User: The target is a GNAT family acetyltransferase from Vibrio.

Target sequence: MELVIPSMEQKSQFLDFYYDLADNDPDNADYYSLANESFSRYIKSLEDEEQGQNLRPQHVPCSHRWLCDSNSRIVGVIRIRHNISTPILEKFCGHIGYDIAPAYRNLGYATLMLGLGLKMASQLSIDSVLISADEDNFPSRKVIERNGGKLDTIVYSTEFESNIARYWIRT

Starting antibody Fv, numbered sequentially along each chain: VH: EVQLVQSGGDLVQPGGSLRLSCAVSGFSFEFFPMTWVRQAPGRGLEWVSLISAGGNTYYADSVKGRFTISRDNSKNTLYLQMNSLRVEDTAVYYCARIGISKFFDNPMAYWGQGTLVTVSS VL: DIQMTQSPSALSASVGDRVTITCQASQDIRFSVNWYQQKPGKAPKLLIYDIFKLHTGVPSRFSGGGSGTDFTFTISSLQPEDIATYYCHQDMKYPLTFGQGTKVELK

Here is the predicted structure of the unmutated complex.
């Protein structure tokens, strides 16, 4: 299992990930829907975000990586924002977001992927990582806690219509 | 319900000043970038200025140095200070919220009803 | 600056007709194309964002498409309430720029 940089060579494997997510967890699939429209432009937009170029008003520089197994299947994706300088990131979303394909959930891959992502955050000089989950999303909270997350606070968000558990992780 | 209520439009002479206001309700103002767009009579839409949720500001070349966008999150109000007004600044000015949701989309999703600014001698 | 060139500037069509408006960007703008409807005396209204995504409450007869620099907006079956001016817009680079608009009228 390793984190790889998104590339054109992995189009079919990424679309398999997207279709699994769209069919079985559609609320989280919209993040990736543009890959289905034009994969080459989607890759360029991820490269733009990592380079801090062509950032739309609500975006910060962000590194995107895909968790691949030895058969080149993409089992998950992770985003590492280089900063949390916008109010919504600072208060709720934090540095790291991730998704595991529904077919690969409950196999320990999220815990592994977050661990690899924290190593990347350290390489980006992010010494303390903010990461969050809905209060009632116990699987995600366990993933964070297994990676050394310390609960900061639980805050209600009208924006997400939920209670958000905020965690800090030292890298 | 998202609402953007505009005020401050007037008739002013060239070289004059005016401040437009856009009072918002129905959403957490502090999390959204805000923008101004204008439309001269009989003409198309022209972007004027944007202020990010973090306070960074951007301007069209035609207004740089003359217009200042600002926000007061405690009053849920967006402002446009217009100085050194010219006849070509005559337009209906619209405020708009950037984003349908608080993440990752960036269209001008919600608009005020517009306010007329007339610059004439 | 990124120029957005709309075509045509005006058109007339009958109820039930398929209407297509095109918009060309002066450079690759990825997915950063939005479409707005404006009726006389009213503020613009968002219809489509990120090329093809319909804003909440927008009828399914509206659609968007395109690639790279060439984008389309389509009304599959024109209705009387669709009489308006339509604008494309790019939000990738400052200054954010609109096309010049397309006025749609009934025959």
């Amino acid at each position: 299992m390793e984190l790889v940089i998104p590339s054109m060579e992995q189009k079919s494997q990424f679309l398999d990930f997207y279709y699994d997510l769209a069919d079985n967890d559609p609320d989280n699939a919209d993040y990736y829907s543009l890959a289905n429209e034009s994969f080459s432009r989607y890759i360029k937009s991820l490269e733009d975000e990592e380079q801090g170029q062509n950032l739309r008003p609500q975006h910060v520089p962000c590194s995107h990586r895909w968790l691949c197994d030895s058969n080149s299947r993409i089992v998950g994706v992770i985003r590492i924002r280089h900063n949390i300088s916008t109010p919504i990131l600072e208060k709720f979303c934090g540095h790291i977001g991730y998704d595991i394909a529904p077919a690969y959930r409950n196999l320990g891959y999220a815990t592994l992927m977050l661990g690899l992502g924290l190593k990347m955050a350290s390489q980006l000089s992010i010494d303390s990582v903010l990461i969050s989950a809905d209060e009632d999303n116990f699987p995600s909270r366990k993933v964070i806690e297994r990676n050394g997350g310390k609960l900061d606070t639980i805050v209600y968000s009208t924006e997400f219509e939920s209670n958000i558990a905020r965690y800090w992780i030292r890298t | 319900e998202v609402q953007l209520v505009q005020s401050g439009g007037d008739l002013v002479q060239p070289g004059g000043s005016l401040r437009l206001s856009c009072a918002v309700s129905g959403f957490s103002f502090e999390f959204f970038p805000m923008t101004w767009v204008r439309q001269a009579p009989g003409r198309g839409l022209e972007w004027v200025s944007l202020i990010s949720a973090g306070g960074n500001t951007y301007y069209a070349d035609s207004v740089k140095g003359r217009f200042t966008i600002s926000r007061d999150n405690s009053k849920n109000t967006l402002y446009l200070q217009m100085n050194s007004l010219r006849v070509e600044d005559t337009a209906v000015y619209y405020c708009a919220r950037i984003g349908i949701s608080k993440f990752f989309d960036n269209p001008m999703a919600y608009w005020g009803q517009g306010t007329l600014v007339t610059v004439s001698s | 600056d990124i120029q957005m060139t709309q075509s045509p500037s005006a058109l007339s069509a009958s109820v039930g007709d398929r209407v297509t408006i095109t918009c060309q960007a002066s450079q690759d703008i990825r997915f950063s194309v939005n479409w707005y409807q404006q009726k006389p005396g009213k503020a613009p209204k968002l219809l489509i964002y990120d090329i093809f995504k319909l804003h909440t409450g927008v009828p399914s007869r509206f659609s968007g498409g395109g690639s790279g620099t060439d984008f389309t907006f389509t009304i599959s079956s024109l209705q009387p309430e669709d009489i308006a001016t339509y604008y494309c817009h790019q939000d990738m680079k400052y200054p954010l720029t609109f096309g010049q608009g397309t006025k749609v009228e009934l025959k």

Advisor: The structures and binding effects that follow may be plausible, but they are predictions, not measurements.

User: What does VL M92Q do in CDR-L3?

Advisor: The modelled interface deteriorates. Methionine rests against target N54, whereas glutamine hydrogen-bonds to its backbone. VH P33 and VH L50 also lose their packing on target P57, which may outweigh the new bond.

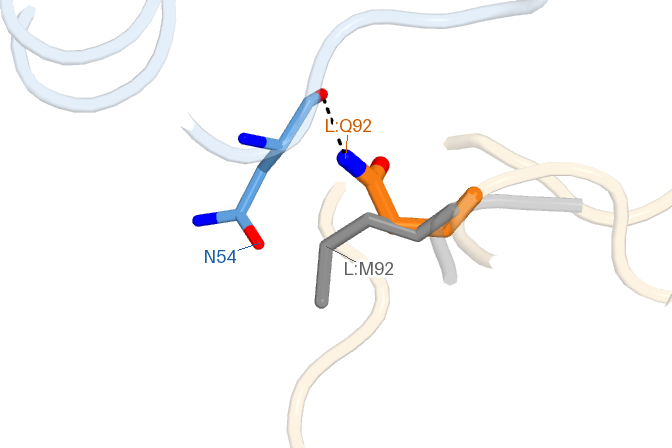
VL M92Q beside target N54, with the old side chain gray, the new one orange and the target blue. Dashes in these pictures mark polar contacts in a single prediction; the text counts only contacts that most of the models share.

User: How about VH A53F in CDR-H2 with VL R30S in CDR-L1?

Advisor: This candidate underperforms badly in silico. Phenylalanine extends alanine's contact with target P87 to Q58 and T86, but serine gives up arginine's salt bridge to target D48 and its packing on K44. Losing that charge pair is a plausible cause, though neither edit is tested alone.

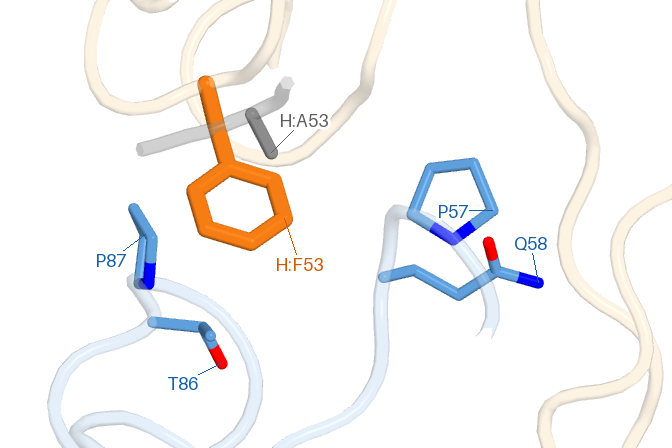
VH A53F with target P57, Q58, T86 and P87.

User: And VL M92L?

Advisor: It is expected to be a much weaker binder. Leucine still lies against target N54, while VL R30 now sits near the like-charged target K44. The contacts hardly explain so large a drop; perhaps methionine's flexible, nonpolar chain fits better than either a branched or a polar one.

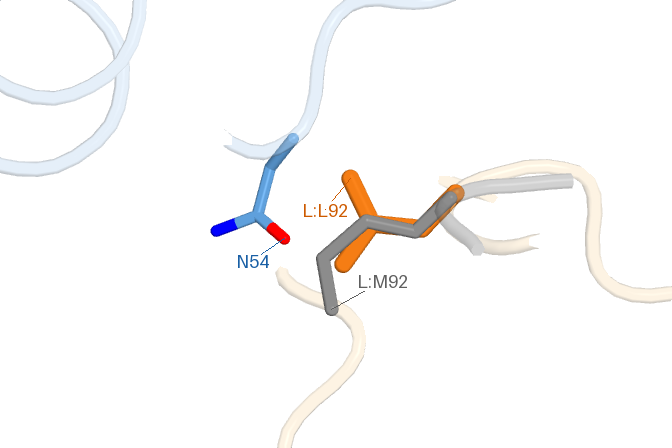
VL M92L next to target N54.

User: What happens with VL D28E in CDR-L1?

Advisor: The calculation strongly disfavors it. Aspartate only grazes target R41 and K44, yet with glutamate no reliable binding arrangement emerges. The charge is unchanged, so side-chain length or loop shape may matter.

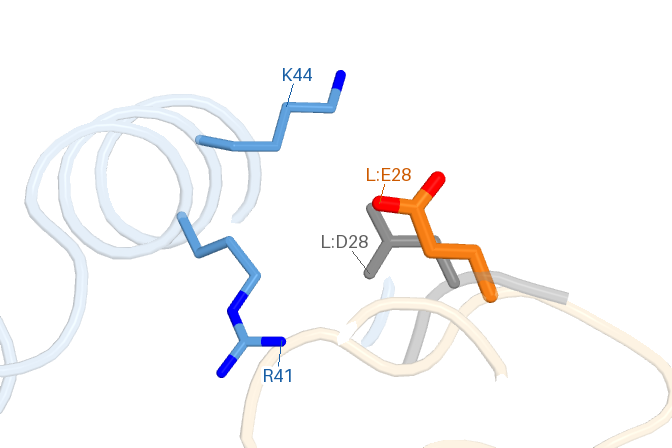
VL D28E near target R41 and K44.

User: What about VH G54R in CDR-H2?

Advisor: It is inferior by the score. Glycine scarcely reaches target P87; arginine hydrogen-bonds to target S85 and lies along S85 and T86. However, VH N106 loses its bond to the target Q58 backbone, so the long side chain may disturb neighboring contacts.

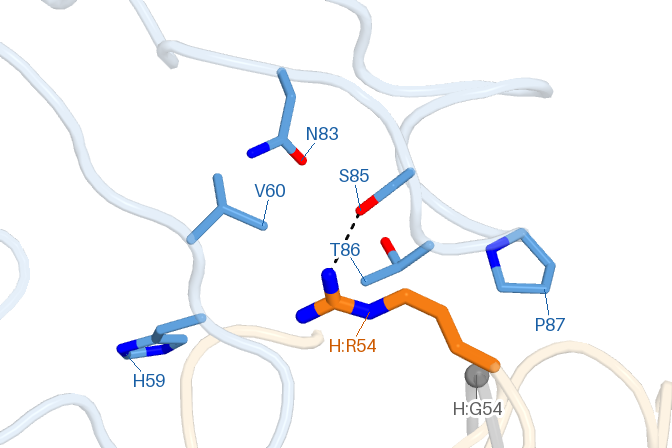
VH G54R among target H59, V60, N83, S85, T86 and P87.

User: How does VL S32K fare in CDR-L1?

Advisor: It outperforms the parent in silico and replaces it. Serine merely brushes target R56, while lysine lies along it and hydrogen-bonds to the target N54 backbone. VL R30 also gains a backbone bond with target R41. These gains apparently outweigh the like charge of R56 and two lost VH bonds to target Q58.

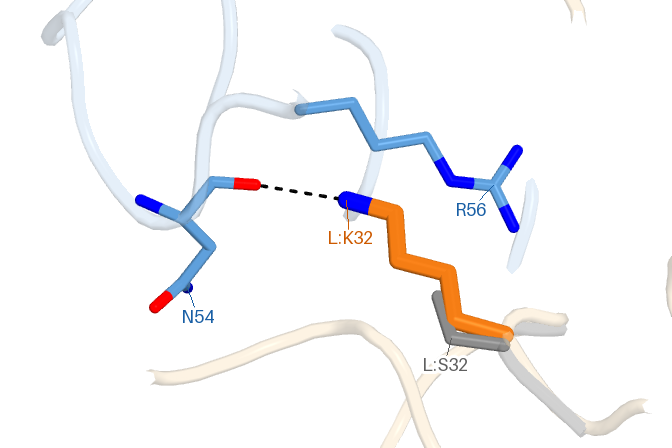
VL S32K with target N54 and R56.

User: What if VH K102R in CDR-H3 is combined with VL R30S?

Advisor: The modelled interface deteriorates sharply. VH K102 has no stable contact in this parent, and arginine there reaches target F160. VL S30, though, only skims target R41, dropping the bond to it, the K44 packing and the D48 salt bridge. Both candidates carrying VL R30S fall far, which casts suspicion on that edit without isolating it.

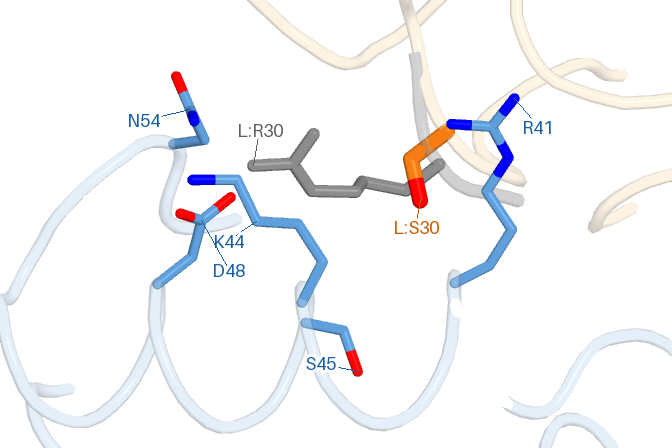
VL R30S with target R41, K44, S45, D48 and N54.

User: And VH F31L in CDR-H1 together with VL M92Q?

Advisor: The pair is far inferior by the score, and its placement on the target is uncertain. In the parent, VH F31 nestles against target P87, I88, K91, F92 and E159, and VL M92 touches target N54. VL M92Q alone cost less on the earlier parent, suggesting that leucine cannot replace the broad aromatic ring.

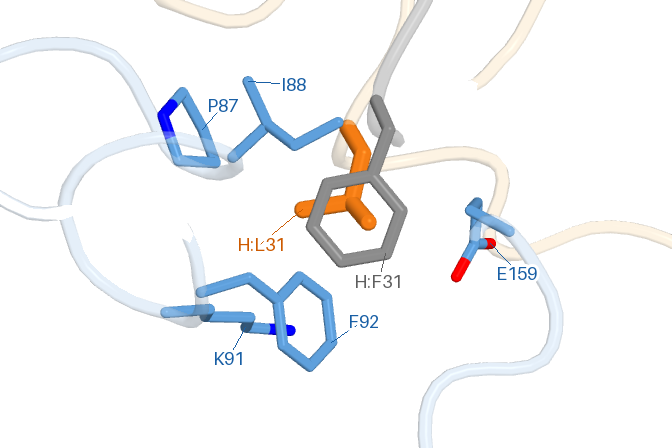
VH F31L with target P87, I88, K91, F92 and E159.

User: What does VL D28N do?

Advisor: A much weaker binder is expected. Aspartate forms a salt bridge with target K44 in this parent, while the asparagine candidate has no dependable pose. The two are similar in size, so the negative charge probably matters too.

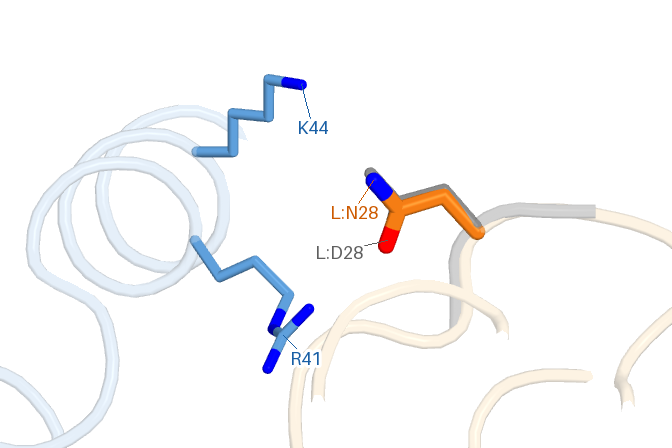
VL D28N, laid onto the parent's pose, near target R41 and K44.

User: How about VH P33N in CDR-H1?

Advisor: It is heavily disfavored by the calculation. Proline sits against target P57 and Q58; with asparagine, the complex cannot be modelled with confidence. The ring may supply both a nonpolar surface and a rigid loop backbone.

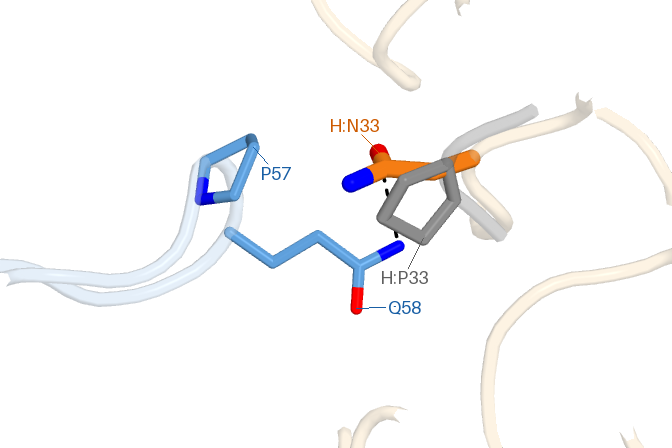
VH P33N beside target P57 and Q58.

User: And VL D28G?

Advisor: It underperforms by a wide margin in silico, with no trustworthy pose. Glycine cannot make aspartate's salt bridge to target K44 and may loosen the loop. Together with the glutamate and asparagine results, this suggests a need for a short acid.

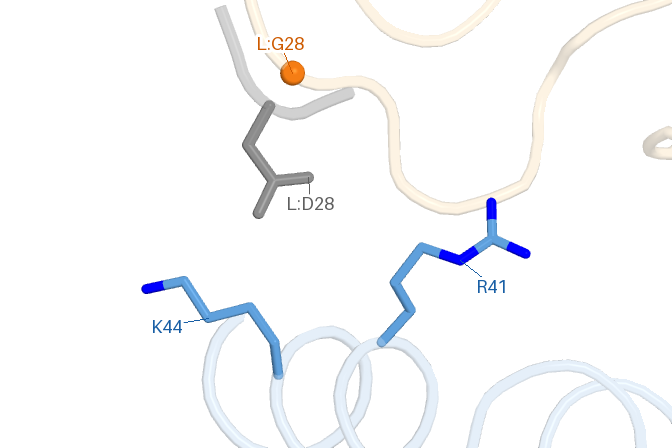
VL D28G near target R41 and K44.

User: What comes of VL K53R in CDR-L2?

Advisor: It is about level by the score, so the parent stays. Arginine keeps lysine's salt bridge with target D30 and adds hydrogen bonds to the D30 backbone and target S33. VH F103 meanwhile loses contact with target Q58, I88 and E159, possibly cancelling the gain.

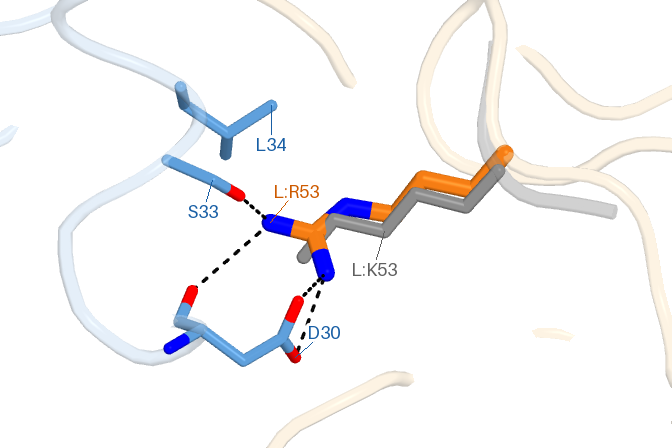
VL K53R with target D30, S33 and L34.

User: What about VH S52D in CDR-H2 plus VH F104D in CDR-H3?

Advisor: The modelled interface improves, and this candidate becomes the parent. VH position 52 stays marginal, brushing target Q58 instead of P57. VH F104 lay against target H59, L89 and C93; aspartate keeps the H59 packing, moves the backbone bond from H59 to target R56, and approaches the like-charged target E49.

Nearby, VH A53 gains a backbone bond with target Q58, VH I100 meets target I88, and VH F32 meets target E159, although VH P33 and VH F103 lose contacts. The benefit may come from the loops resettling, and neither edit can be credited alone.

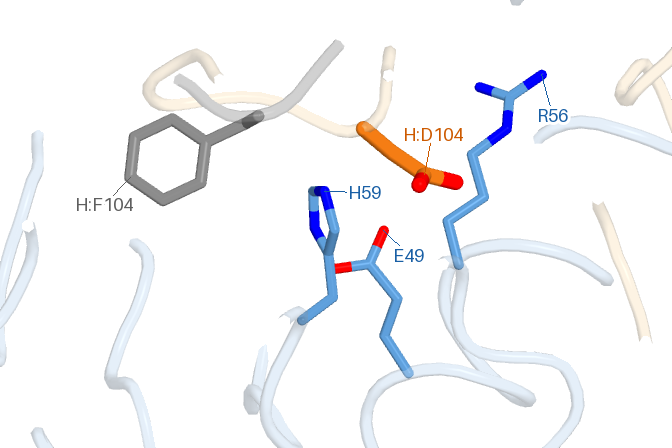
VH F104D with target E49, R56 and H59, the old binder laid onto the new pose.

User: How do VH F103A in CDR-H3 and VL D28P fare together?

Advisor: The calculation strongly disfavors them and finds no convincing pose. In the parent, VH F103 leans on target Y31 and VL D28 pairs with target R41. The edits remove both the ring and the charge, though the earlier VL D28 results suggest that edit could suffice to explain the drop.

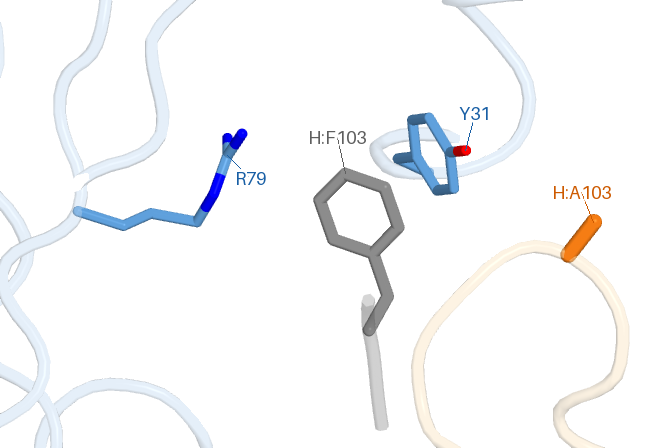
VH F103A, laid onto the parent's pose, with target Y31 and R79.

User: And VH G54N?

Advisor: It is expected to be a stronger binder and is carried forward. Glycine has no lasting contact, whereas asparagine hydrogen-bonds to target Q58 and the S85 backbone. A compact amide seems to link these loops better than arginine did, although arginine was tried on a different parent.

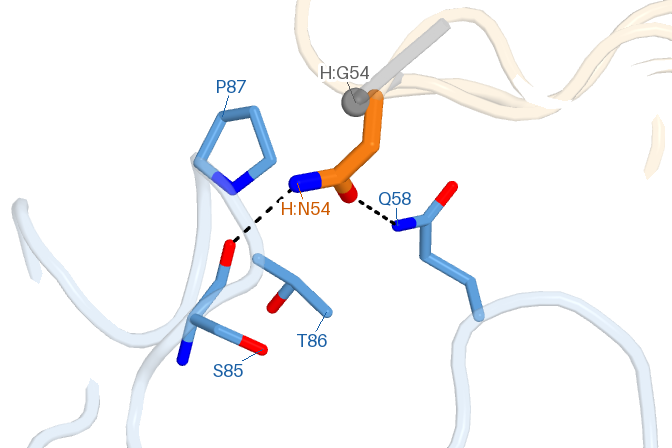
VH G54N with target Q58, S85, T86 and P87.

User: Which design is best overall?

Advisor: The one combining VL S32K with VH S52D, F104D and G54N. It is far superior to the start by the score, and its interface is predicted with confidence.

Final sequence: VH: EVQLVQSGGDLVQPGGSLRLSCAVSGFSFEFFPMTWVRQAPGRGLEWVSLIDANGNTYYADSVKGRFTISRDNSKNTLYLQMNSLRVEDTAVYYCARIGISKFDDNPMAYWGQGTLVTVSS VL: DIQMTQSPSALSASVGDRVTITCQASQDIRFKVNWYQQKPGKAPKLLIYDIFKLHTGVPSRFSGGGSGTDFTFTISSLQPEDIATYYCHQDMKYPLTFGQGTKVELK

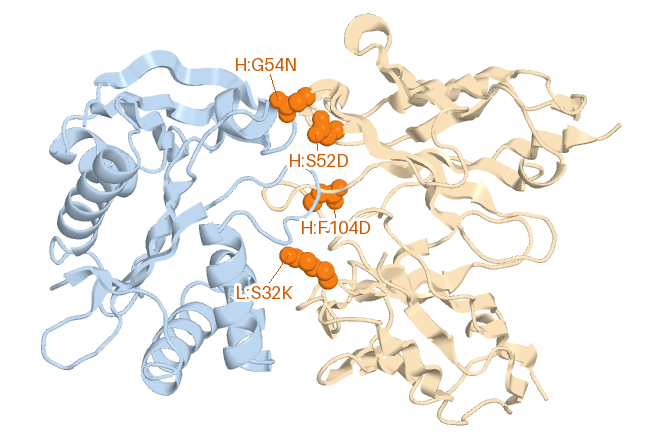
The final complex, target pale blue and binder pale orange, with side chains that differ from the start as orange spheres.

User: What does this target want from a binder?

Advisor: The predictions favor aromatic rings against its helices: VH F31 on target P87, I88, K91 and F92, VL F31 on target L34, S38, R41 and Y42, and VL F52 on target S33, L34 and E37. They also favor complementary charges: VL R30 for target D48, lysine or arginine at VL 53 for target D30, and VL D50 and D91 for target R56.

The target loop from N54 to Q58 suits nonpolar packing from VH P33, VH L50, VH I98 and VL M92, along with hydrogen bonds from VL K32 and VH N54. The aspartates at VH 52 and 104 are supported only as a pair.

The predictions argue against replacing VL D28, even though its salt bridges vary between models, and against glutamine or leucine at VL 92, asparagine at VH 33 and arginine at VH 54. Shrinking VL R30, VH F31 or VH F103 also looks risky, though each is tested only alongside another edit.